# Reading a minibinder's interface with a META domain protein

The target is a META domain-containing protein from Sphingomonadales: MRRAPPTLAVLLAPLLAVACTTPTPPVAGPSPGGPPLLGTEWRLVEFESSKDAIGTVRPGPDEVWTLRLDPDGSAAMGLFCNRGFGSWTSPDSRSARGSLEIKATGSSMAACPVGTITRLPADFAHIRSFVIADGRLHLNLMMDGGNYVWAPTH

The starting design is a 93-residue minibinder: PKKLELTVFMSDDLAEFANLFLEQARDALDKLENSGEKNPDEFDQLIEILEQMINALEIKEEDEPEKSKEIQKFIKKAKEIKEEAKEIKKRKQ

A model of the two together, with the target as the first chain:
């Protein structure tokens, strides 16, 4: 009887083939008030100050500020030519309005042109509430500090 | 072209936030000083980054005037590094 020698197969079990891709949260279709708070990339349209002397401040043509709040609790910011990241909390995140807090935890700091929007990086921590209405996100600051108005990028 | 970029980790502690930035700015300046290259664009970028931090600290002082003395100490340190960067850039040209 001719038998081939047993080939010792080293079974390399893939240790981490755990495809625990958390399900992507449901992509809600447009609500009557606009896109959902979460998963939308928001682009800054303007700052509306409560001080009459300041009024409305708009970014310049090349001046882009963005915000995306993700269902995992993370926040991503475009800060003109810089980028930021942090976290958010809201018991109302699936609603058209409610409370919202954002905590920036870090950013890049590269040389950028001077923009017309000068307070937004500091003002993220002053956000207290949101309203989605007429296709726009309104982020309201504490202590009558004004509001930032955002439109979806897509 | 060479691009200078720092990374800042925010802290609730003002001193920790500002000192982490100042440490990175000092390290960047020391590397530029010790380089064999003139690096005029990188010096200008570092100077502008320091100006951005000074402005951010001034906004923070406006929002938290009770911390003005501590904030002003950090502004002074940032301005010192900025002026040193200008001087070293001049020497290397």
């Amino acid at each position: 009887m001719r038998r081939a020698p047993p080939t010792l197969a080293v079974l390399l079990a893939p240790l981490l083939a755990v495809a625990c891709t958390t399900p992507t949260p449901p992509v809600a279709g447009p609500s009557p008030g606009g896109p959902p708070l979460l998963g939308t990339e928001w682009r800054l349209v303007e700052f509306e100050s409560s001080k009459d002397a300041i009024g409305t401040v708009r970014p310049g043509p090349d001046e882009v500020w963005t915000l995306r709040l993700d269902p995992d609790g993370s926040a991503a910011m475009g800060l003109f030519c810089n980028r930021g990241f942090g976290s958010w909390t809201s018991p109302d995140s699936r609603s058209a309005r409610g409370s919202l807090e954002i905590k920036a935890t870090g950013s890049s700091m590269a040389a950028c042109p001077v923009g017309t929007i000068t307070r937004l990086p500091a003002d993220f921590a002053h956000i207290r509430s949101f309203v989605i209405a007429d296709g726009r996100l309104h982020l309201n600051l504490m202590m009558d500090g004004g509001n930032y108005v955002w439109a979806p990028t897509h | 072209p060479k691009k200078l970029e720092l990374t800042v980790f925010m802290s609730d502690d003002l001193a920790e936030f500002a000192n982490l930035f100042l440490e990175q700015a000092r390290d960047a300046l020391d590397k530029l000083e010790n380089s064999g290259e003139k690096n005029p664009d990188e010096f200008d970028q570092l100077i502008e980054i320091l100006e951005q931090m000074i402005n951010a600290l001034e906004i923070k002082e406006e929002d938290e005037p009770e911390k003005s003395k501590e904030i002003q100490k950090f502004i002074k340190k940032a301005k010192e590094i900025k002026e040193e960067a200008k001087e070293i850039k001049k020497r290397k040209q």

The site follows a target strand from Lys103 to Met109 into a loop bearing Ala110, Ala111 and Cys112, with Arg83, Arg119 and His126 offering polar contacts. The binder pairs its first strand with the target strand and sets two helices against the site.

All structures and binding outcomes here are computed predictions, untested by experiment. Each variant adds a mutation to the current lead, the best design so far, and is compared with it.

## 1. Ile59→Gln

Binder Ile59, in the second helix, grazes target Thr118, Arg119 and Ala122. True or false: the Ile59→Gln variant is predicted to outperform the starting design in binding.

Result: False, it is predicted to underperform badly. No reliable pose emerges, hinting that even this light hydrophobic contact matters.

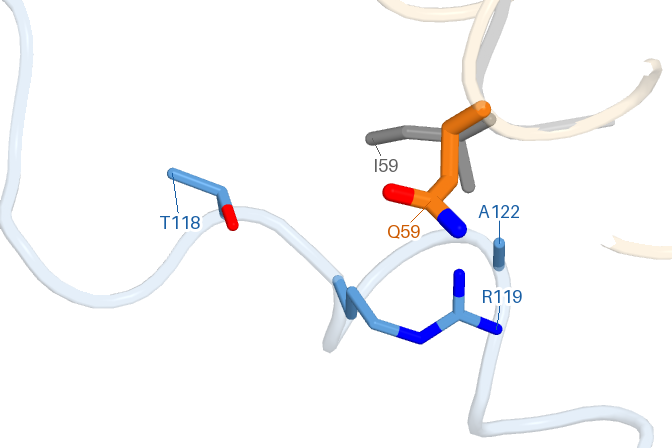
Ile59→Gln laid onto the earlier pose near target Thr118, Arg119 and Ala122, with the old side chain gray, the new one orange and target residues blue. Each close-up shows one of several predicted models, with close polar atoms joined by dashes; the description keeps to bonds found in a majority of the models.

## 2. Met53→Tyr

Binder Met53, also in the second helix, rests against target Met109. What does Met53→Tyr do to predicted affinity?

Result: It raises it, and this variant becomes the current lead. Tyr53 still meets Met109, perhaps offering a broader surface, although binder Asp12 loses its salt bridge to target Lys103.

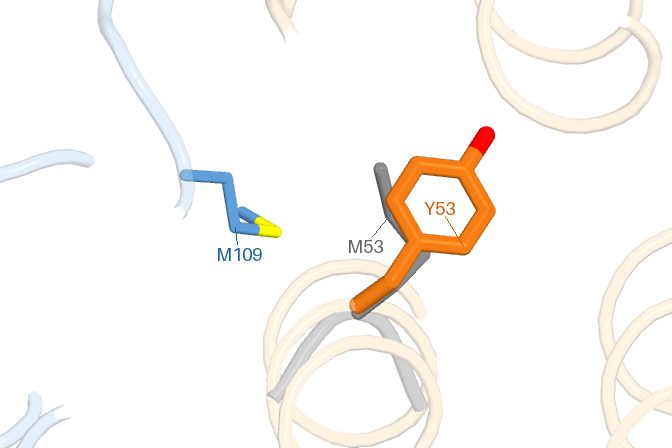
Met53→Tyr beside target Met109.

## 3. Ile49→Lys

One helical turn earlier, binder Ile49 nestles against target Met109, Ala110 and Ala111. In which direction does Ile49→Lys move predicted binding?

Result: Steeply downward. The binder finds no convincing placement, probably because a charge is costly to bury on this nonpolar patch.

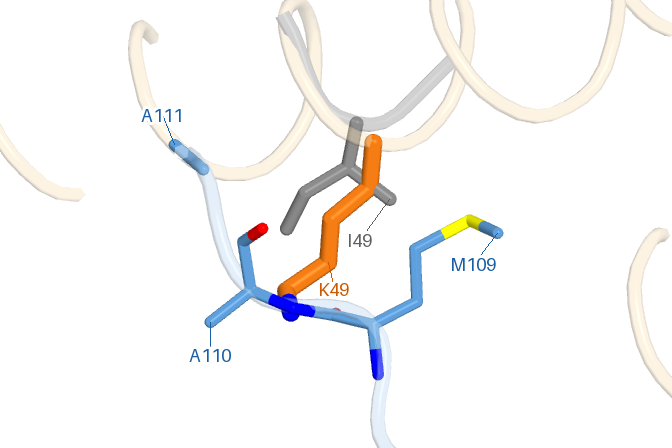
Ile49→Lys laid onto the earlier pose near target Met109, Ala110 and Ala111.

## 4. Gln52→Val

From the second helix, binder Gln52 hydrogen-bonds to the backbone of target Ala110. Could Gln52→Val weaken the modelled interaction?

Result: Yes, it is predicted to weaken it greatly. Val52 makes no lasting target contact, and its short, nonpolar side chain cannot supply the hydrogen bond, which likely explains the drop.

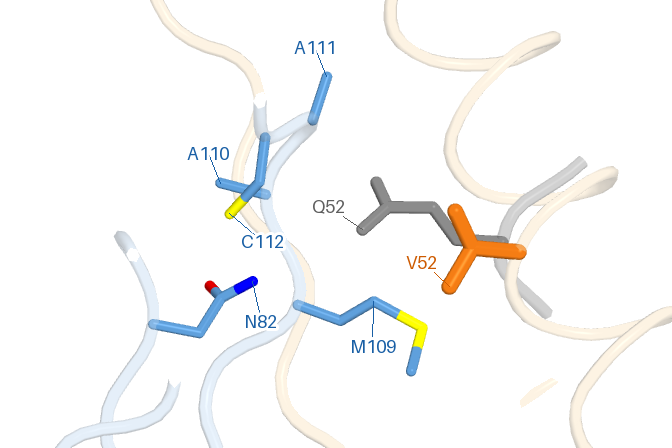
Gln52→Val with target Asn82 and Met109 through Cys112.

## 5. Ile49→Gln

The current lead retains Ile49 against target Met109, Ala110 and Ala111. True or false: with Ile49→Gln, the binder is no longer expected to bind as well.

Result: True, it is expected to bind far less well, with no dependable pose. Since neutral glutamine fails as lysine does, the position seems to need hydrophobicity.

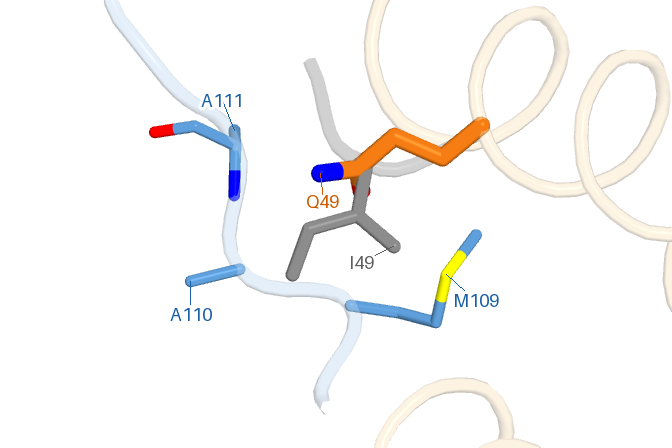
Ile49→Gln beside target Met109, Ala110 and Ala111.

## 6. Glu5→Tyr

Binder Glu5, just before the first strand, forms a salt bridge with target Arg83 and touches Ser108 and Ala110. True or false: Glu5→Tyr would beat the current lead in predicted binding.

Result: False, it would fall far short. Tyr5 keeps only Ala110, the binder shifts, and its Lys3 hydrogen-bonds to the backbone of target Ala111. Lost charge pairing and added bulk may both contribute.

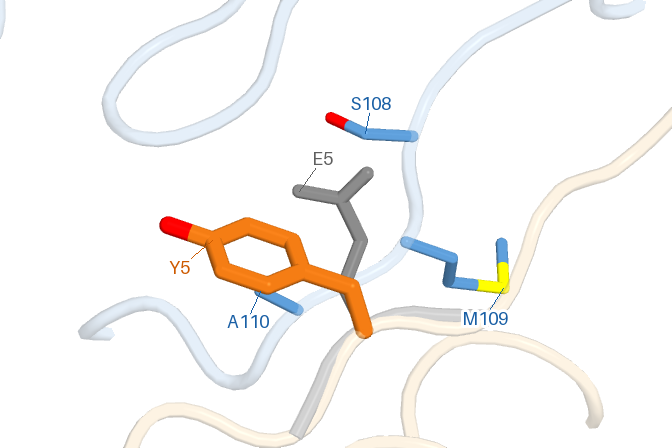
Glu5→Tyr near target Ser108, Met109 and Ala110, with the old binder laid onto the new pose.

## 7. Glu48→Lys

Binder Glu48 leans on target Ala111 from the second helix. What does the charge reversal Glu48→Lys do to computed affinity?

Result: It raises it, and the mutation joins Tyr53 in the current lead. Lys48 still touches Ala111, while binder Gln52 gains a hydrogen bond to the backbone of target Cys112. No new salt bridge to the target appears, so the benefit may come from better seating of the helix.

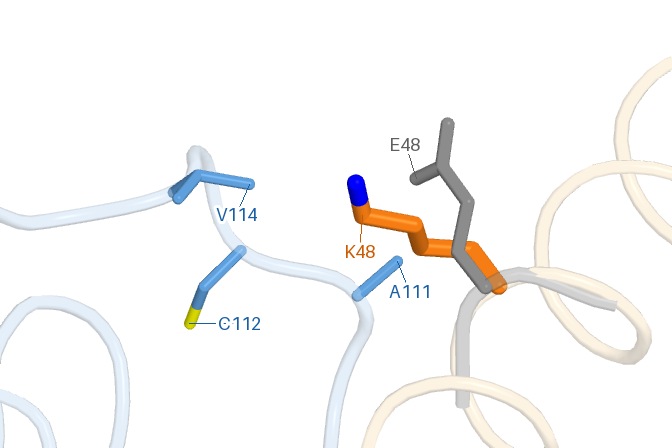
Glu48→Lys with target Ala111, Cys112 and Val114.

## 8. Phe9→Asn

Binder Phe9, in the first strand, lies against target Phe85 in the starting design but only brushes Thr105 in the current lead. Which way does predicted binding move with Phe9→Asn?

Result: Sharply downward, leaving no trustworthy pose. So faint a contact hardly explains this; asparagine may support the binder's strand poorly.

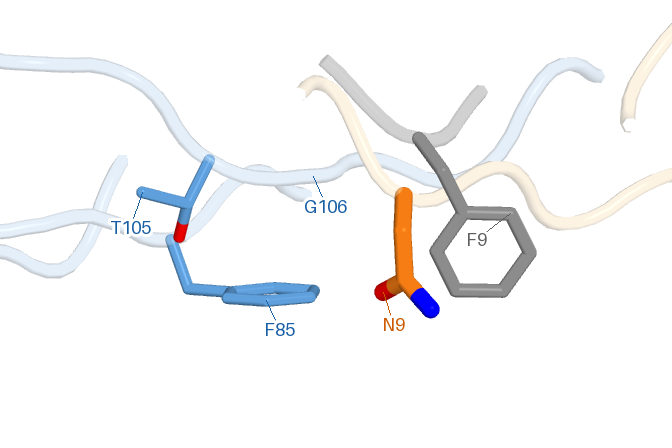
Phe9→Asn with target Phe85, Thr105 and Gly106.

## 9. Val8→Tyr

In the same strand, binder Val8 pairs backbone to backbone with target Ser107 and touches Met109. Could Val8→Tyr weaken the predicted interaction?

Result: Unlikely; it should stay similar, and the current lead keeps valine. Tyr8 preserves both contacts, plausibly because either residue suits a strand and offers Met109 a nonpolar surface.

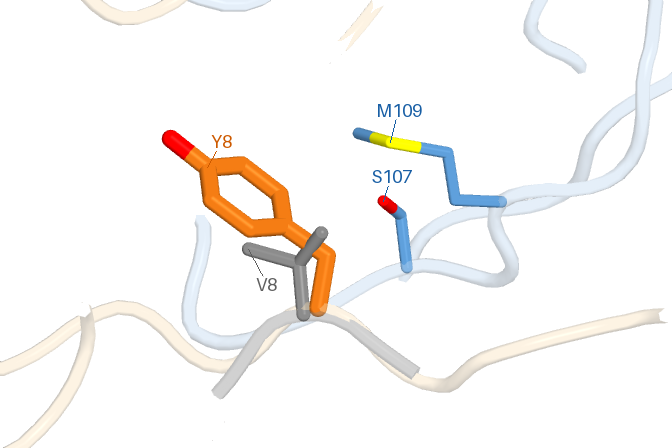
Val8→Tyr beside target Ser107 and Met109.

## 10. Phe21→Trp

Binder Phe21 reaches from the first helix to target Met109. True or false: with Phe21→Trp, predicted binding falls below that of the current lead.

Result: True, and by a wide margin. Trp21 touches Met109, but binder Tyr53 no longer does, suggesting that the larger ring disrupts their shared packing.

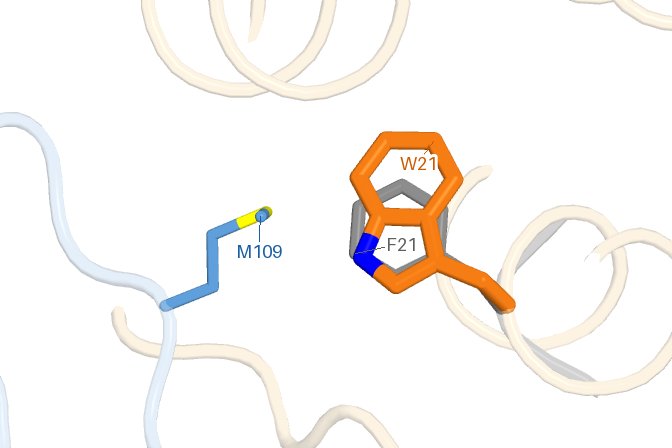
Phe21→Trp beside target Met109.

## 11. Asp63→Glu

Binder Asp63, in the second helix, forms a salt bridge with target Arg119 and a hydrogen bond with His126, close to the like-charged Asp123. True or false: Asp63→Glu would outperform the current lead in modelled binding.

Result: False, it would underperform. Glu63 bonds to and presses against His126 but loses the Arg119 bridge while staying near Asp123. The extra length apparently sacrifices attraction without relieving repulsion.

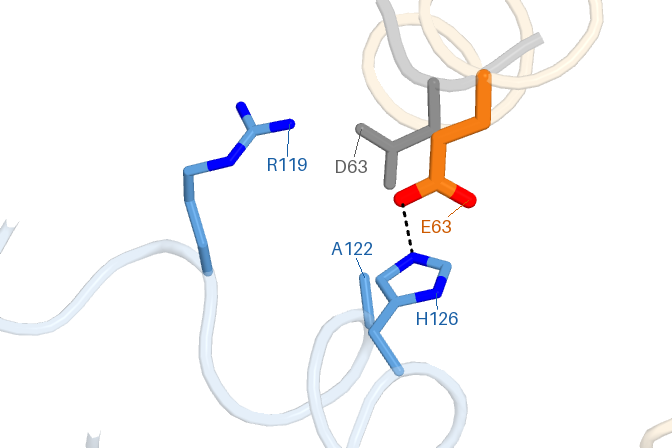
Asp63→Glu with target Arg119, Ala122 and His126.

## 12. Phe9→Ser

The binder's strand still carries Phe9, in faint contact with target Thr105. What does Phe9→Ser do to predicted affinity?

Result: It reduces it severely, and no clear pose forms. As with asparagine, a small polar residue may remove support that the ring gives this strand.

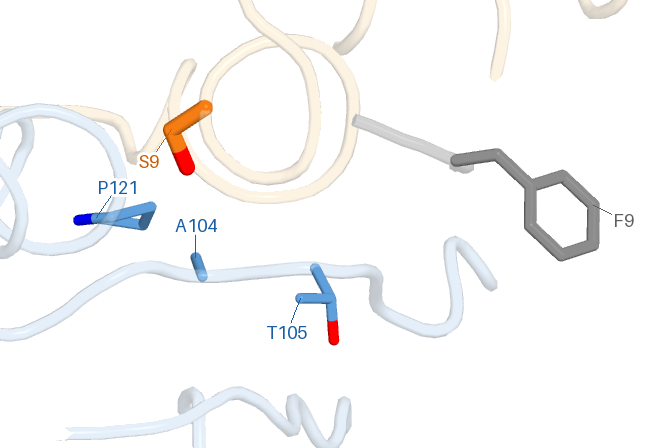
Phe9→Ser laid onto the earlier pose near target Ala104, Thr105 and Pro121.

## 13. Glu51→Gln

Binder Glu51 sits in the second helix without a persistent target contact. In which direction, if any, does Glu51→Gln move computed binding?

Result: There is no clear change, so Glu51 stays. Gln51 also leaves the target alone, suggesting that this charge matters little to the interface.

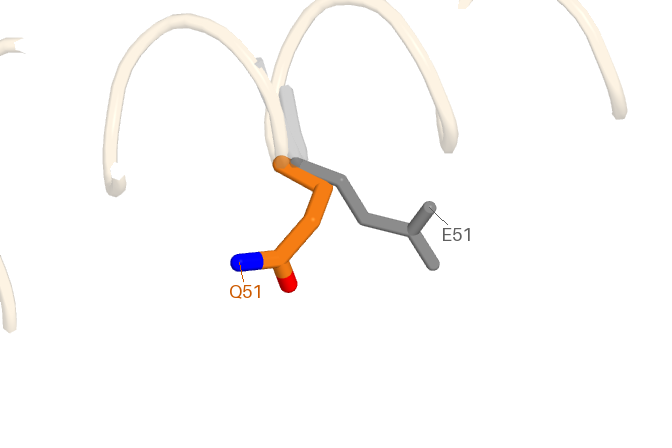
Glu51→Gln, with no target residue close enough to draw.

## 14. Tyr53→Ile

Binder Tyr53 lies against target Met109 from the second helix. Could Tyr53→Ile weaken the predicted interaction?

Result: Yes, it likely weakens it. Ile53 has no steady hold on the target, so hydrophobicity alone seems insufficient without the reach of methionine or tyrosine.

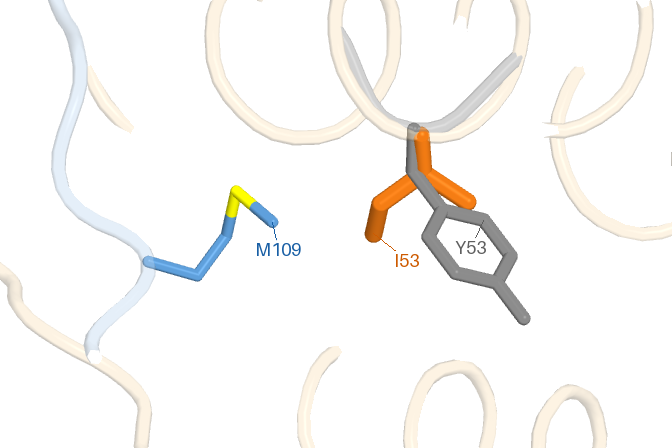
Tyr53→Ile beside target Met109.

## 15. Glu5→Ala

Binder Glu5 still pairs with target Arg83 and touches Ser108 and Ala110. True or false: with Glu5→Ala, the binder is no longer predicted to bind as well.

Result: True, it is predicted to bind less well. Ala5 retains only Ala110. Small and large replacements both lose ground, pointing to the salt bridge, and perhaps the Ser108 contact, as glutamate's contribution.

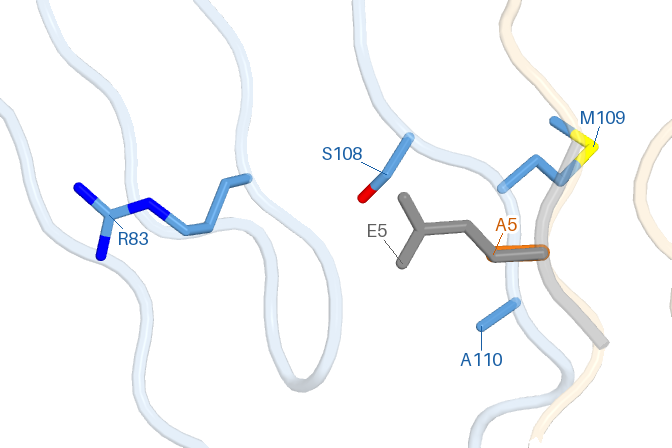
Glu5→Ala with target Arg83, Ser108, Met109 and Ala110.

## 16. Ile59→Ser

Binder Ile59 skims target Thr118, Arg119 and Ala122. True or false: the Ile59→Ser variant is expected to bind better than the current lead.

Result: False, it is expected to bind far worse. Ser59 only grazes Arg119. Together with the glutamine variant, this suggests a need for nonpolar bulk, whether for the interface or the binder's own fold.

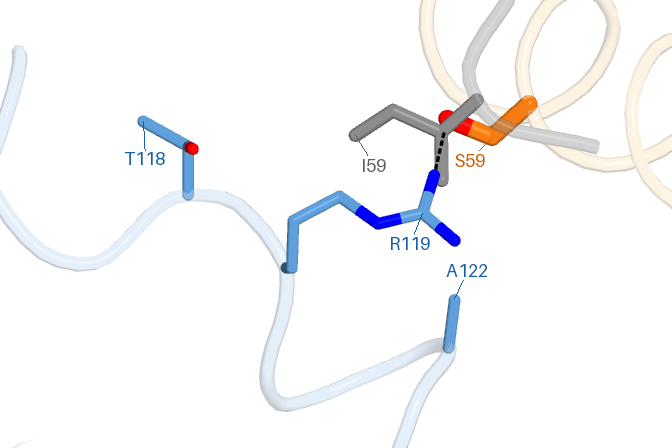
Ile59→Ser with target Thr118, Arg119 and Ala122.

## 17. Phe17→Asn

Binder Phe17, in the first helix, makes no consistent target contact. What does Phe17→Asn do to modelled affinity?

Result: It raises it, making this variant the current lead. Asn17 has no steady target contact either, but binder Met10 now also touches target Gly106. The effect is presumably indirect, perhaps letting the segment around Met10 settle closer.

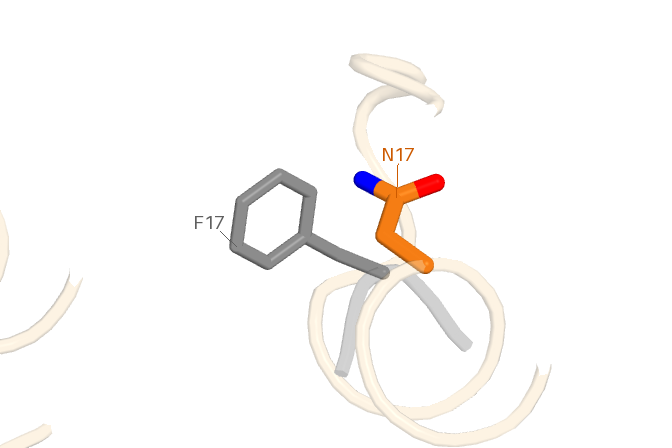
Phe17→Asn, with no target residue near enough to show.

## 18. Phe9→Tyr

Binder Phe9 continues to brush target Thr105 from the first strand. Which way, if either, does Phe9→Tyr move predicted binding?

Result: Neither way appreciably, so Phe9 stays. Tyr9 lightly touches Thr105 and Gly106. Its tolerance, unlike asparagine and serine, suggests that the aromatic ring is what counts.

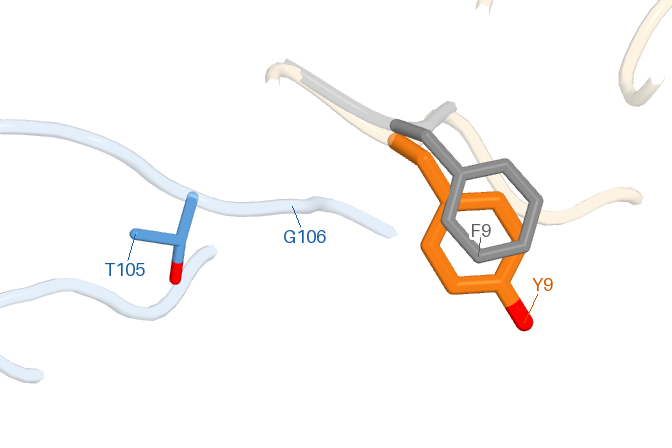
Phe9→Tyr beside target Thr105 and Gly106.

## What the target wants

The best design carries Phe17→Asn/Glu48→Lys/Met53→Tyr. Its interface is modelled with confidence, and it is predicted to bind far better than the start.

Its sequence is: PKKLELTVFMSDDLAENANLFLEQARDALDKLENSGEKNPDEFDQLIKILEQYINALEIKEEDEPEKSKEIQKFIKKAKEIKEEAKEIKKRKQ

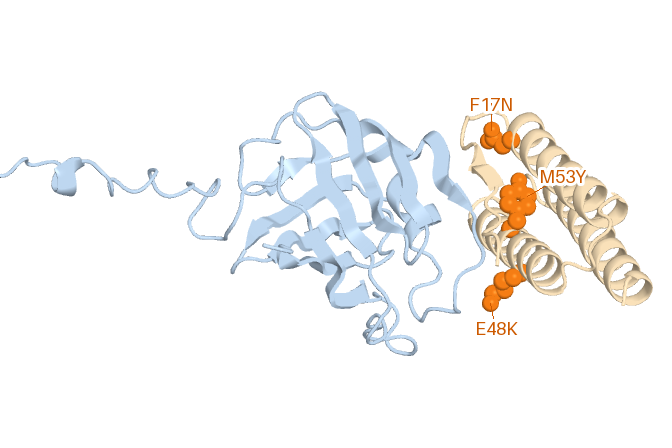
The final complex, with the target pale blue, the binder pale orange and side chains that differ from the start as orange spheres.

The predictions favor a binder whose Leu6, Val8 and Met10 pair through their backbones with target Met109, Ser107 and Thr105, and whose side chains surround Met109 with nonpolar surface. That means hydrophobic Ile49, Phe21 rather than the larger tryptophan, and a far-reaching ring such as Tyr53. Position 8 accepts valine or tyrosine.

Around this core, they favor well-placed polar groups: binder Glu5 for target Arg83, Gln52 for the backbone of Ala110 and Cys112, and Glu62 and the short Asp63 for Arg119. Binder Lys48 and Asn17 are also preferred, probably for indirect reasons.

They disfavor removing the acid at binder position 5, lengthening the one at 63, or giving up the hydrogen-bonding side chain at 52. They also argue against polar replacements at 49 and 59 and against losing the ring at 9, even though positions 9 and 59 touch the target only lightly.